# A minibinder for a Flammeovirgaceae thioredoxin domain-containing protein

Our target is a thioredoxin domain-containing protein from a Flammeovirgaceae bacterium.

Target sequence: MKLLYLLLTCYMLSFTVHAQLGENTQAPNFDLMSYDRLRVQLETSQSKVTIVNFWASWCGPCIKSLDHTIIPLYNKYDRTKVNVIGISNDIKEEKWRAAIERYKIPWVNVWDEDRKLVRAYQVPAIPTYFLVNQKGIIIASNVYANQLKSAVKKALKN

Starting minibinder: EEYPPEGLRILYSSVMPDPGDMSDEDLEDFTAYVEVVIEESPPETGAEIERQLEEYRRAHRRAKQ

Structure prediction before any mutation:
Amino acid sequence: MKLLYLLLTCYMLSFTVHAQLGENTQAPNFDLMSYDRLRVQLETSQSKVTIVNFWASWCGPCIKSLDHTIIPLYNKYDRTKVNVIGISNDIKEEKWRAAIERYKIPWVNVWDEDRKLVRAYQVPAIPTYFLVNQKGIIIASNVYANQLKSAVKKALKN
Amino acid sequence: EEYPPEGLRILYSSVMPDPGDMSDEDLEDFTAYVEVVIEESPPETGAEIERQLEEYRRAHRRAKQ
């Protein structure tokens, strides 16, 4: 009667729920040296929303979004509401460091030297953004630059 | 539609600037990045990414003339 039907139903619901709830998963953590030469991990508990920003120094659209969108958001809200963590895909450390200095990036930034974070977050392209809540749960994934401001406002209302 | 796997989105993406808008230095840094992606990709995917990189570099040369 029902066991096979129930198993197939549970399998399909689990697959569907997992695909839809990919945005309700634990954000992959890390333990890396920051630009400031501090050992850091993904810290989300002090801010209602943390923006995880995948970027690179050679990425023109990344730099444009930095200036037009992310820095304004970072300045608009205090750190209890919005924080930002940069994860660089640069191949050369000096290009990463030079870009932080050149554009005066004020938030914690790490270098994904071995590309483990790009793979763990399944980043399809840069720039891309993840919104992470205080509990470390991804609440918006693969957000594009033109959607970031509205996604942050939505996350702050929850 | 034959849209390449996620690793190729960088080369197909409208978020990348037109080839003529990229400086020579940024193009070399982008090339180095793409070469790492090629190395990490399955052979057939890597070959397609390499072909697209070559097309992008040719377009860059044309735009700079």

Every structure and binding effect we discuss is a computer prediction, not a measurement.

## The binder's first helix

We begin with Tyr33 to Trp, built from the starting design, our baseline. The variant is predicted to be much the weaker binder. The tyrosine lies against the target's Trp58, Asn89 and Ile91, but with tryptophan the complex cannot be modelled reliably. The double ring may be too bulky for this spot.

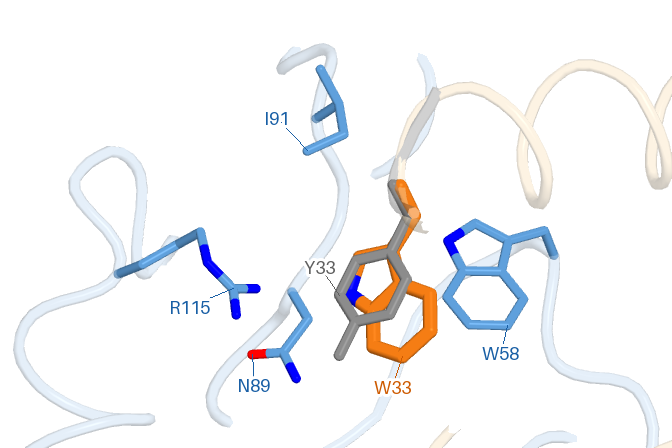
Tyr33 to Trp, overlaid on the baseline pose near the target's Trp58, Asn89, Ile91 and Arg115, with the old side chain gray, the new one orange and target residues blue. Throughout, dashed lines are the polar contacts of just the one model drawn; only those that persist from model to model count as bonds in the text.

With Glu40 to Asp, the predicted interaction loses strength against the baseline. The glutamate rests on the target's Arg115 and forms salt bridges with it and Arg119; the variant has no dependable pose. Aspartate keeps the charge but is one carbon shorter, so reach probably matters.

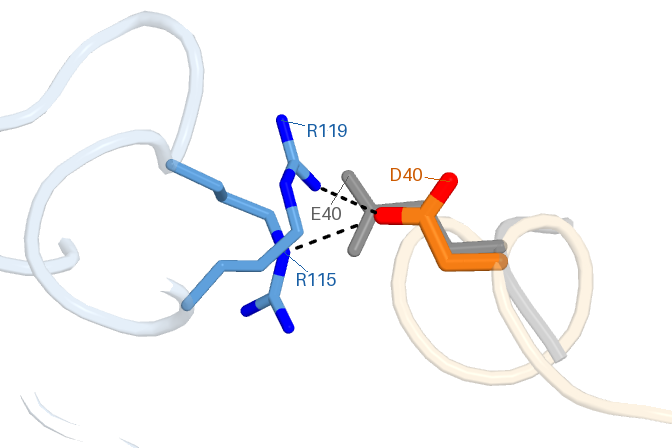
Glu40 to Asp, with the target's Arg115 and Arg119.

So, Tyr33 to Gly versus the baseline: the variant is expected to bind far more weakly. Nothing replaces the ring against the target's Trp58, Asn89 and Ile91, and the binder's placement becomes uncertain. Glycine's flexibility may also loosen the helix.

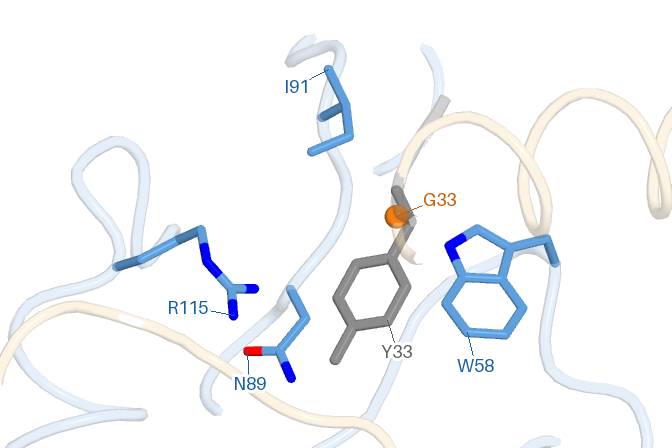
Tyr33 to Gly on the baseline pose, with the target's Trp58, Asn89, Ile91 and Arg115.

We evaluate Val36 to Ala, and the predicted verdict is detrimental. Valine touches the target's Ile91 and Arg115. Alanine keeps only Arg115, and the binder docks differently, suggesting that valine's greasy branches help seat the helix on Ile91.

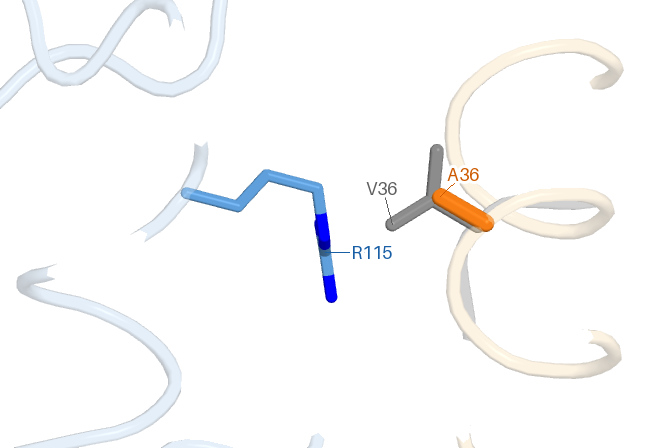
Val36 to Ala beside the target's Arg115, with the old binder laid onto the new pose.

The Tyr33 to Phe variant is modelled as a weaker binder than the baseline. It keeps the ring that faces the target's Trp58, Asn89 and Ile91, yet yields no trustworthy pose. Only the hydroxyl is missing, so that group seems to matter, although the contacts show no hydrogen bond to explain why.

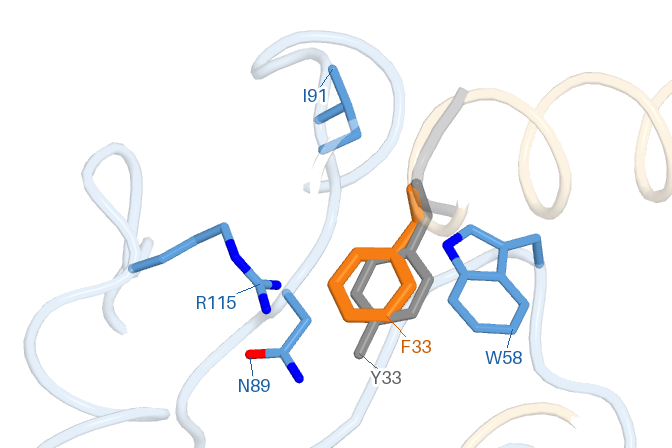
Tyr33 to Phe on the baseline pose, with the target's Trp58, Asn89, Ile91 and Arg115.

Change Asp26 to Pro, and the computed interaction loses a great deal of strength. The aspartate sits against the target's Trp58; with proline, no convincing arrangement emerges. Proline lacks a backbone amide hydrogen and restricts the chain, so it may distort this early part of the helix.

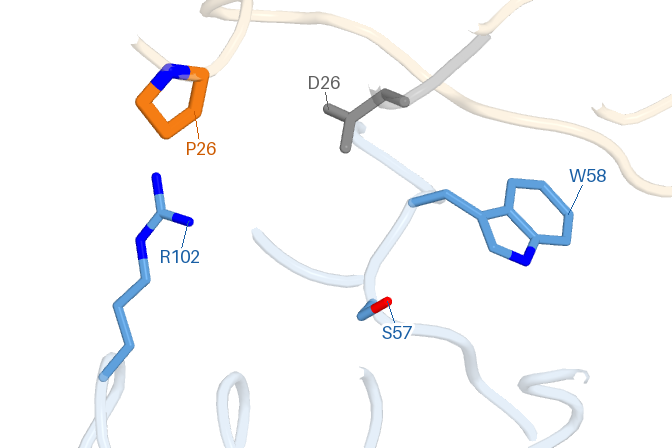
Asp26 to Pro on the baseline pose, with the target's Ser57, Trp58 and Arg102.

How does Tyr33 to His compare with the baseline? We predict far weaker binding. Again the pose is unreliable, and the smaller, more polar ring probably covers the target's Trp58 and Ile91 poorly. Phenylalanine, the closest match, costs less than tryptophan, glycine or histidine, so this site appears to want tyrosine's particular size and shape.

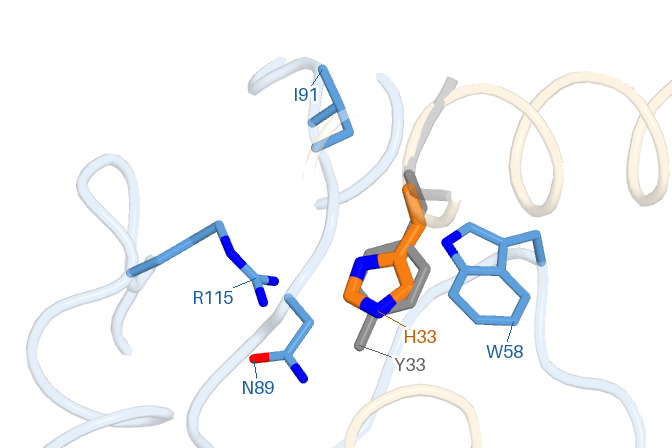
Tyr33 to His on the baseline pose, with the target's Trp58, Asn89, Ile91 and Arg115.

For Asp29 to Phe, the computed verdict is strongly detrimental. Aspartate nestles against the target's Trp58 and Lys95 and pairs with the lysine's positive charge. Phenylalanine cannot form that salt bridge and adds bulk, either of which could explain why the variant finds no reliable position.

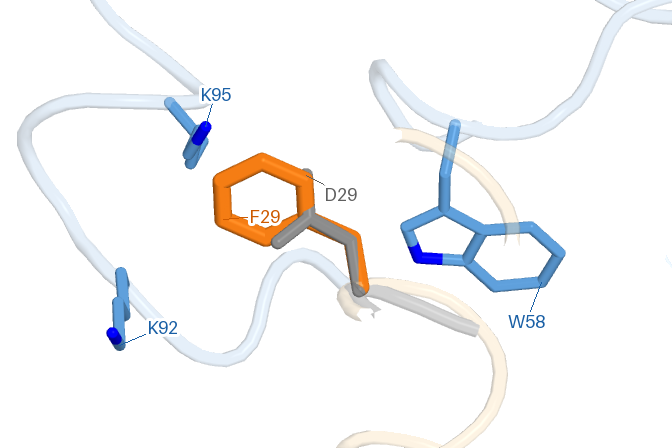
Asp29 to Phe on the baseline pose, with the target's Trp58, Lys92 and Lys95.

## Around the target's Pro124 and Trp58

Ser41 to Tyr, in the loop just past the helix, gives a variant predicted to be the stronger binder. Serine makes no lasting contact, whereas tyrosine grazes the target's Pro124, and the binder's Val37 now settles against the target's Arg115. Aromatic rings pair well with proline, but this touch is so light that the gain may also come from how the helix sits. We carry Tyr41 forward in a new baseline.

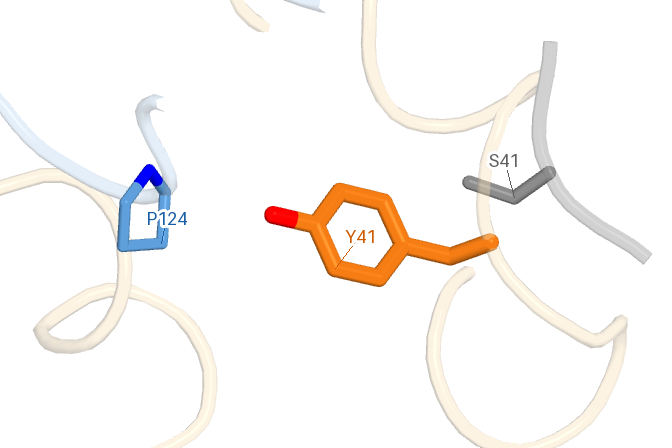
Ser41 to Tyr, with the target's Pro124.

With Phe30 to Tyr, the modelled interaction loses strength against that baseline. Both rings lean on the target's Trp58, but the pose shifts. The added hydroxyl may be awkward to fit where a plain hydrophobic ring sits comfortably.

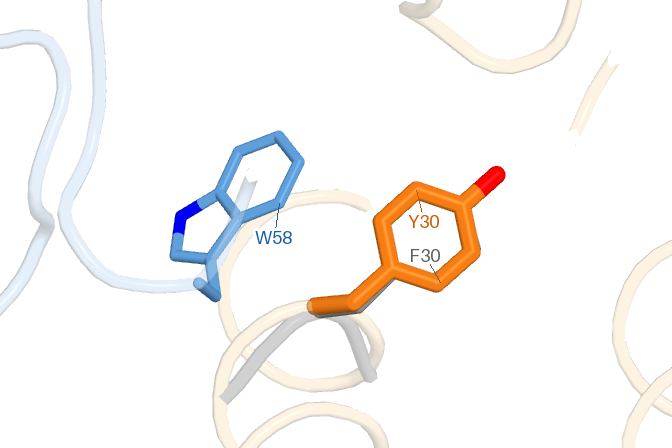
Phe30 to Tyr beside the target's Trp58, with the old binder laid onto the new pose.

## The N-terminal loop and the Trp58 face

Now Leu11 to Glu versus the baseline: the variant is expected to bind much more weakly. The backbone of Leu11 hydrogen-bonds to that of the target's Ile126. The variant adopts another pose, in which glutamate only brushes the target's Thr9. Glutamate has the same backbone atoms, so the effect is presumably indirect, with a charge in place of a hydrophobic side chain unsettling the loop.

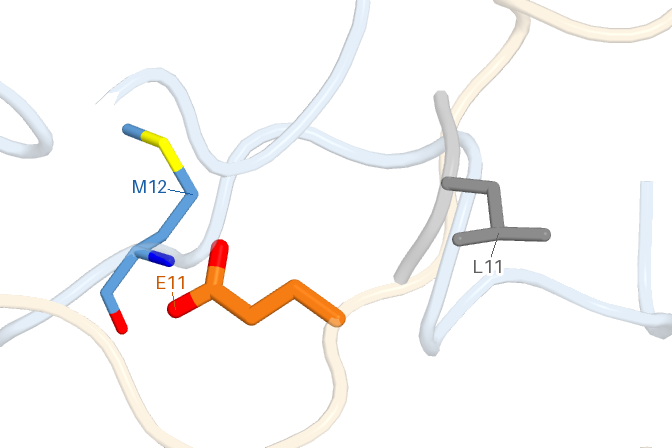
Leu11 to Glu near the target's Met12, with the old binder laid onto the new pose.

We test Glu6 to Ala, and the predicted verdict is beneficial. Neither residue holds a contact with the target, though the binder's Tyr33 regains its packing on the target's Asn89, which has lapsed in the baseline. Removing a charge may alter how the loop lies, but the contacts offer no direct explanation. Ala6 joins Tyr41 in the baseline.

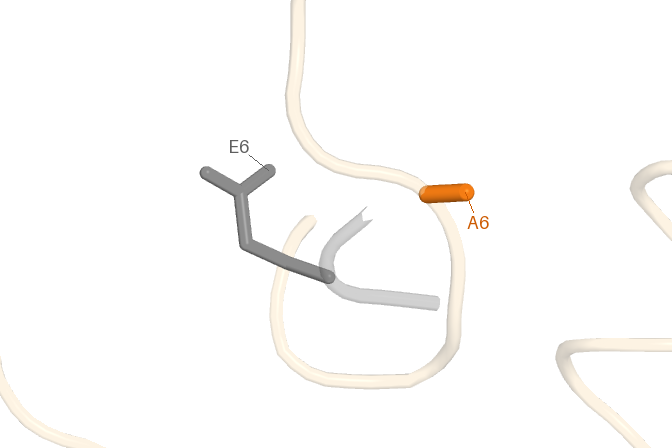
Glu6 to Ala, with no target residue close enough to draw.

Back in the helix, the Asp26 to Ser variant is predicted to be neither appreciably stronger nor weaker. Serine meets the target's Trp58 just as aspartate does. The charge therefore looks dispensable, which fits the idea that proline's trouble lies in the backbone. The baseline keeps Asp26.

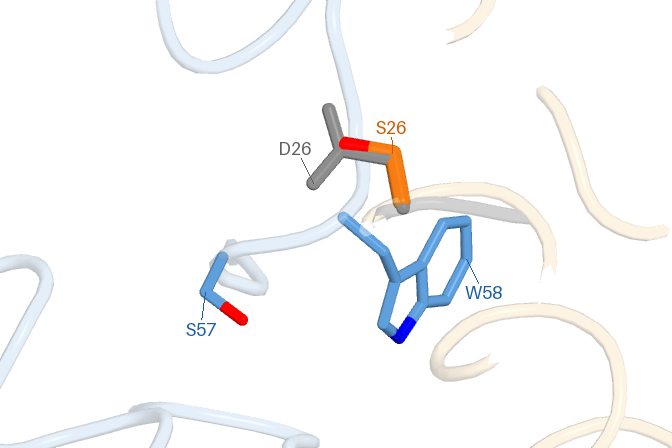
Asp26 to Ser, with the target's Ser57 and Trp58.

With Tyr12 to Met in the loop, the computed interaction loses strength. Tyrosine rests on the target's Trp58 and Pro61, while methionine holds on to neither. The binder's Pro17 also leaves Pro61 and its Tyr33 leaves Asn89, although Glu40 recovers a salt bridge to the target's Arg119. A flat ring seems to brace this region better than a flexible chain.

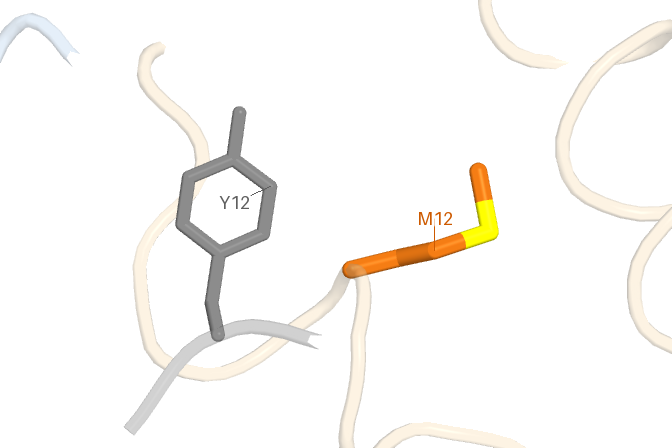
Tyr12 to Met, with the old binder laid onto the new pose and no target residue close enough to draw.

Set Ser14 to Asn against the baseline, and the variant is predicted to bind more weakly. Serine skims the target's Pro61 and Pro127; asparagine skims its Tyr144 instead. The bridge from the binder's Glu40 to the target's Arg119 returns without rescuing the variant. Perhaps the larger side chain fits poorly by the prolines, though such faint contacts tell us little.

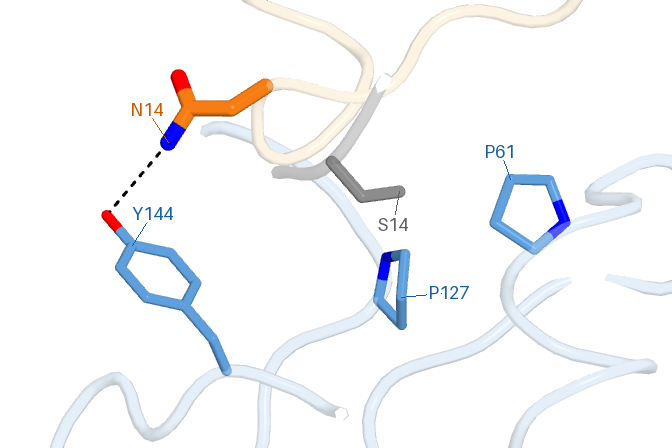
Ser14 to Asn, with the target's Pro61, Pro127 and Tyr144.

For Ser14 to Gly, the modelled verdict is heavily detrimental. Glycine gives up serine's light touch on the prolines, and the binder's Tyr33 loses the target's Asn89. Meanwhile the binder's Tyr12, Ser13 and Glu40 gain contacts with the target's Cys59, Pro127 and Arg119, respectively. These changes hardly explain so large a loss; possibly serine is small enough to fit yet keeps the loop better ordered than glycine.

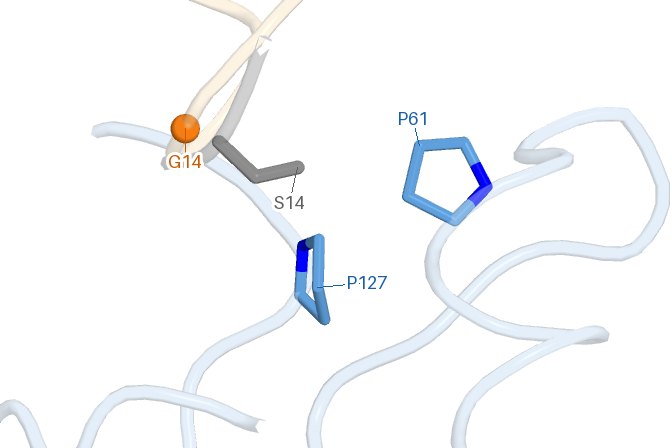
Ser14 to Gly, with the target's Pro61 and Pro127.

## What this target wants

The best design carries Ser41 to Tyr and Glu6 to Ala. It has a confidently modelled interface and is predicted to bind far better than the start.

Final minibinder: EEYPPAGLRILYSSVMPDPGDMSDEDLEDFTAYVEVVIEEYPPETGAEIERQLEEYRRAHRRAKQ

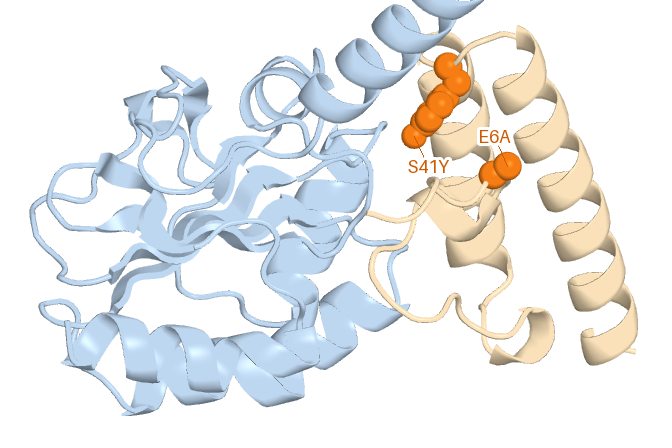
The whole final complex, with the target pale blue, the binder pale orange and the side chains that differ from the start as orange spheres.

The predictions favor surrounding the target's Trp58 with binder aromatics: Tyr12, Phe30 and especially Tyr33, which also reaches the target's Asn89 and Ile91. Along the helix, they favor Val36 against Ile91, with Val37 resting on Arg115. Binder acids meet the target's positive charges, Glu25 and Asp29 at Lys95 and the long Glu40 at Arg115. Position 26 accepts either aspartate or serine.

In the loop, the binder's Leu11 and Ser13 pair their backbones with the target's Ile126, Ser13 also engages Ala125, Pro127 and Tyr144, and the binder's Pro17 lies on the target's Pro61. The predictions prefer leucine at binder position 11 and serine at 14, and at the margins, alanine at 6 and tyrosine at 41.

They disfavor proline at 26, a bulky neutral ring at 29, a negative charge at 11, shorter side chains at 36 and 40, and the loss of the ring at 12. Even a hydroxyl added at 30 or removed at 33 weakens predicted binding, so the favored design keeps the rings around the target's Trp58 exactly as they are.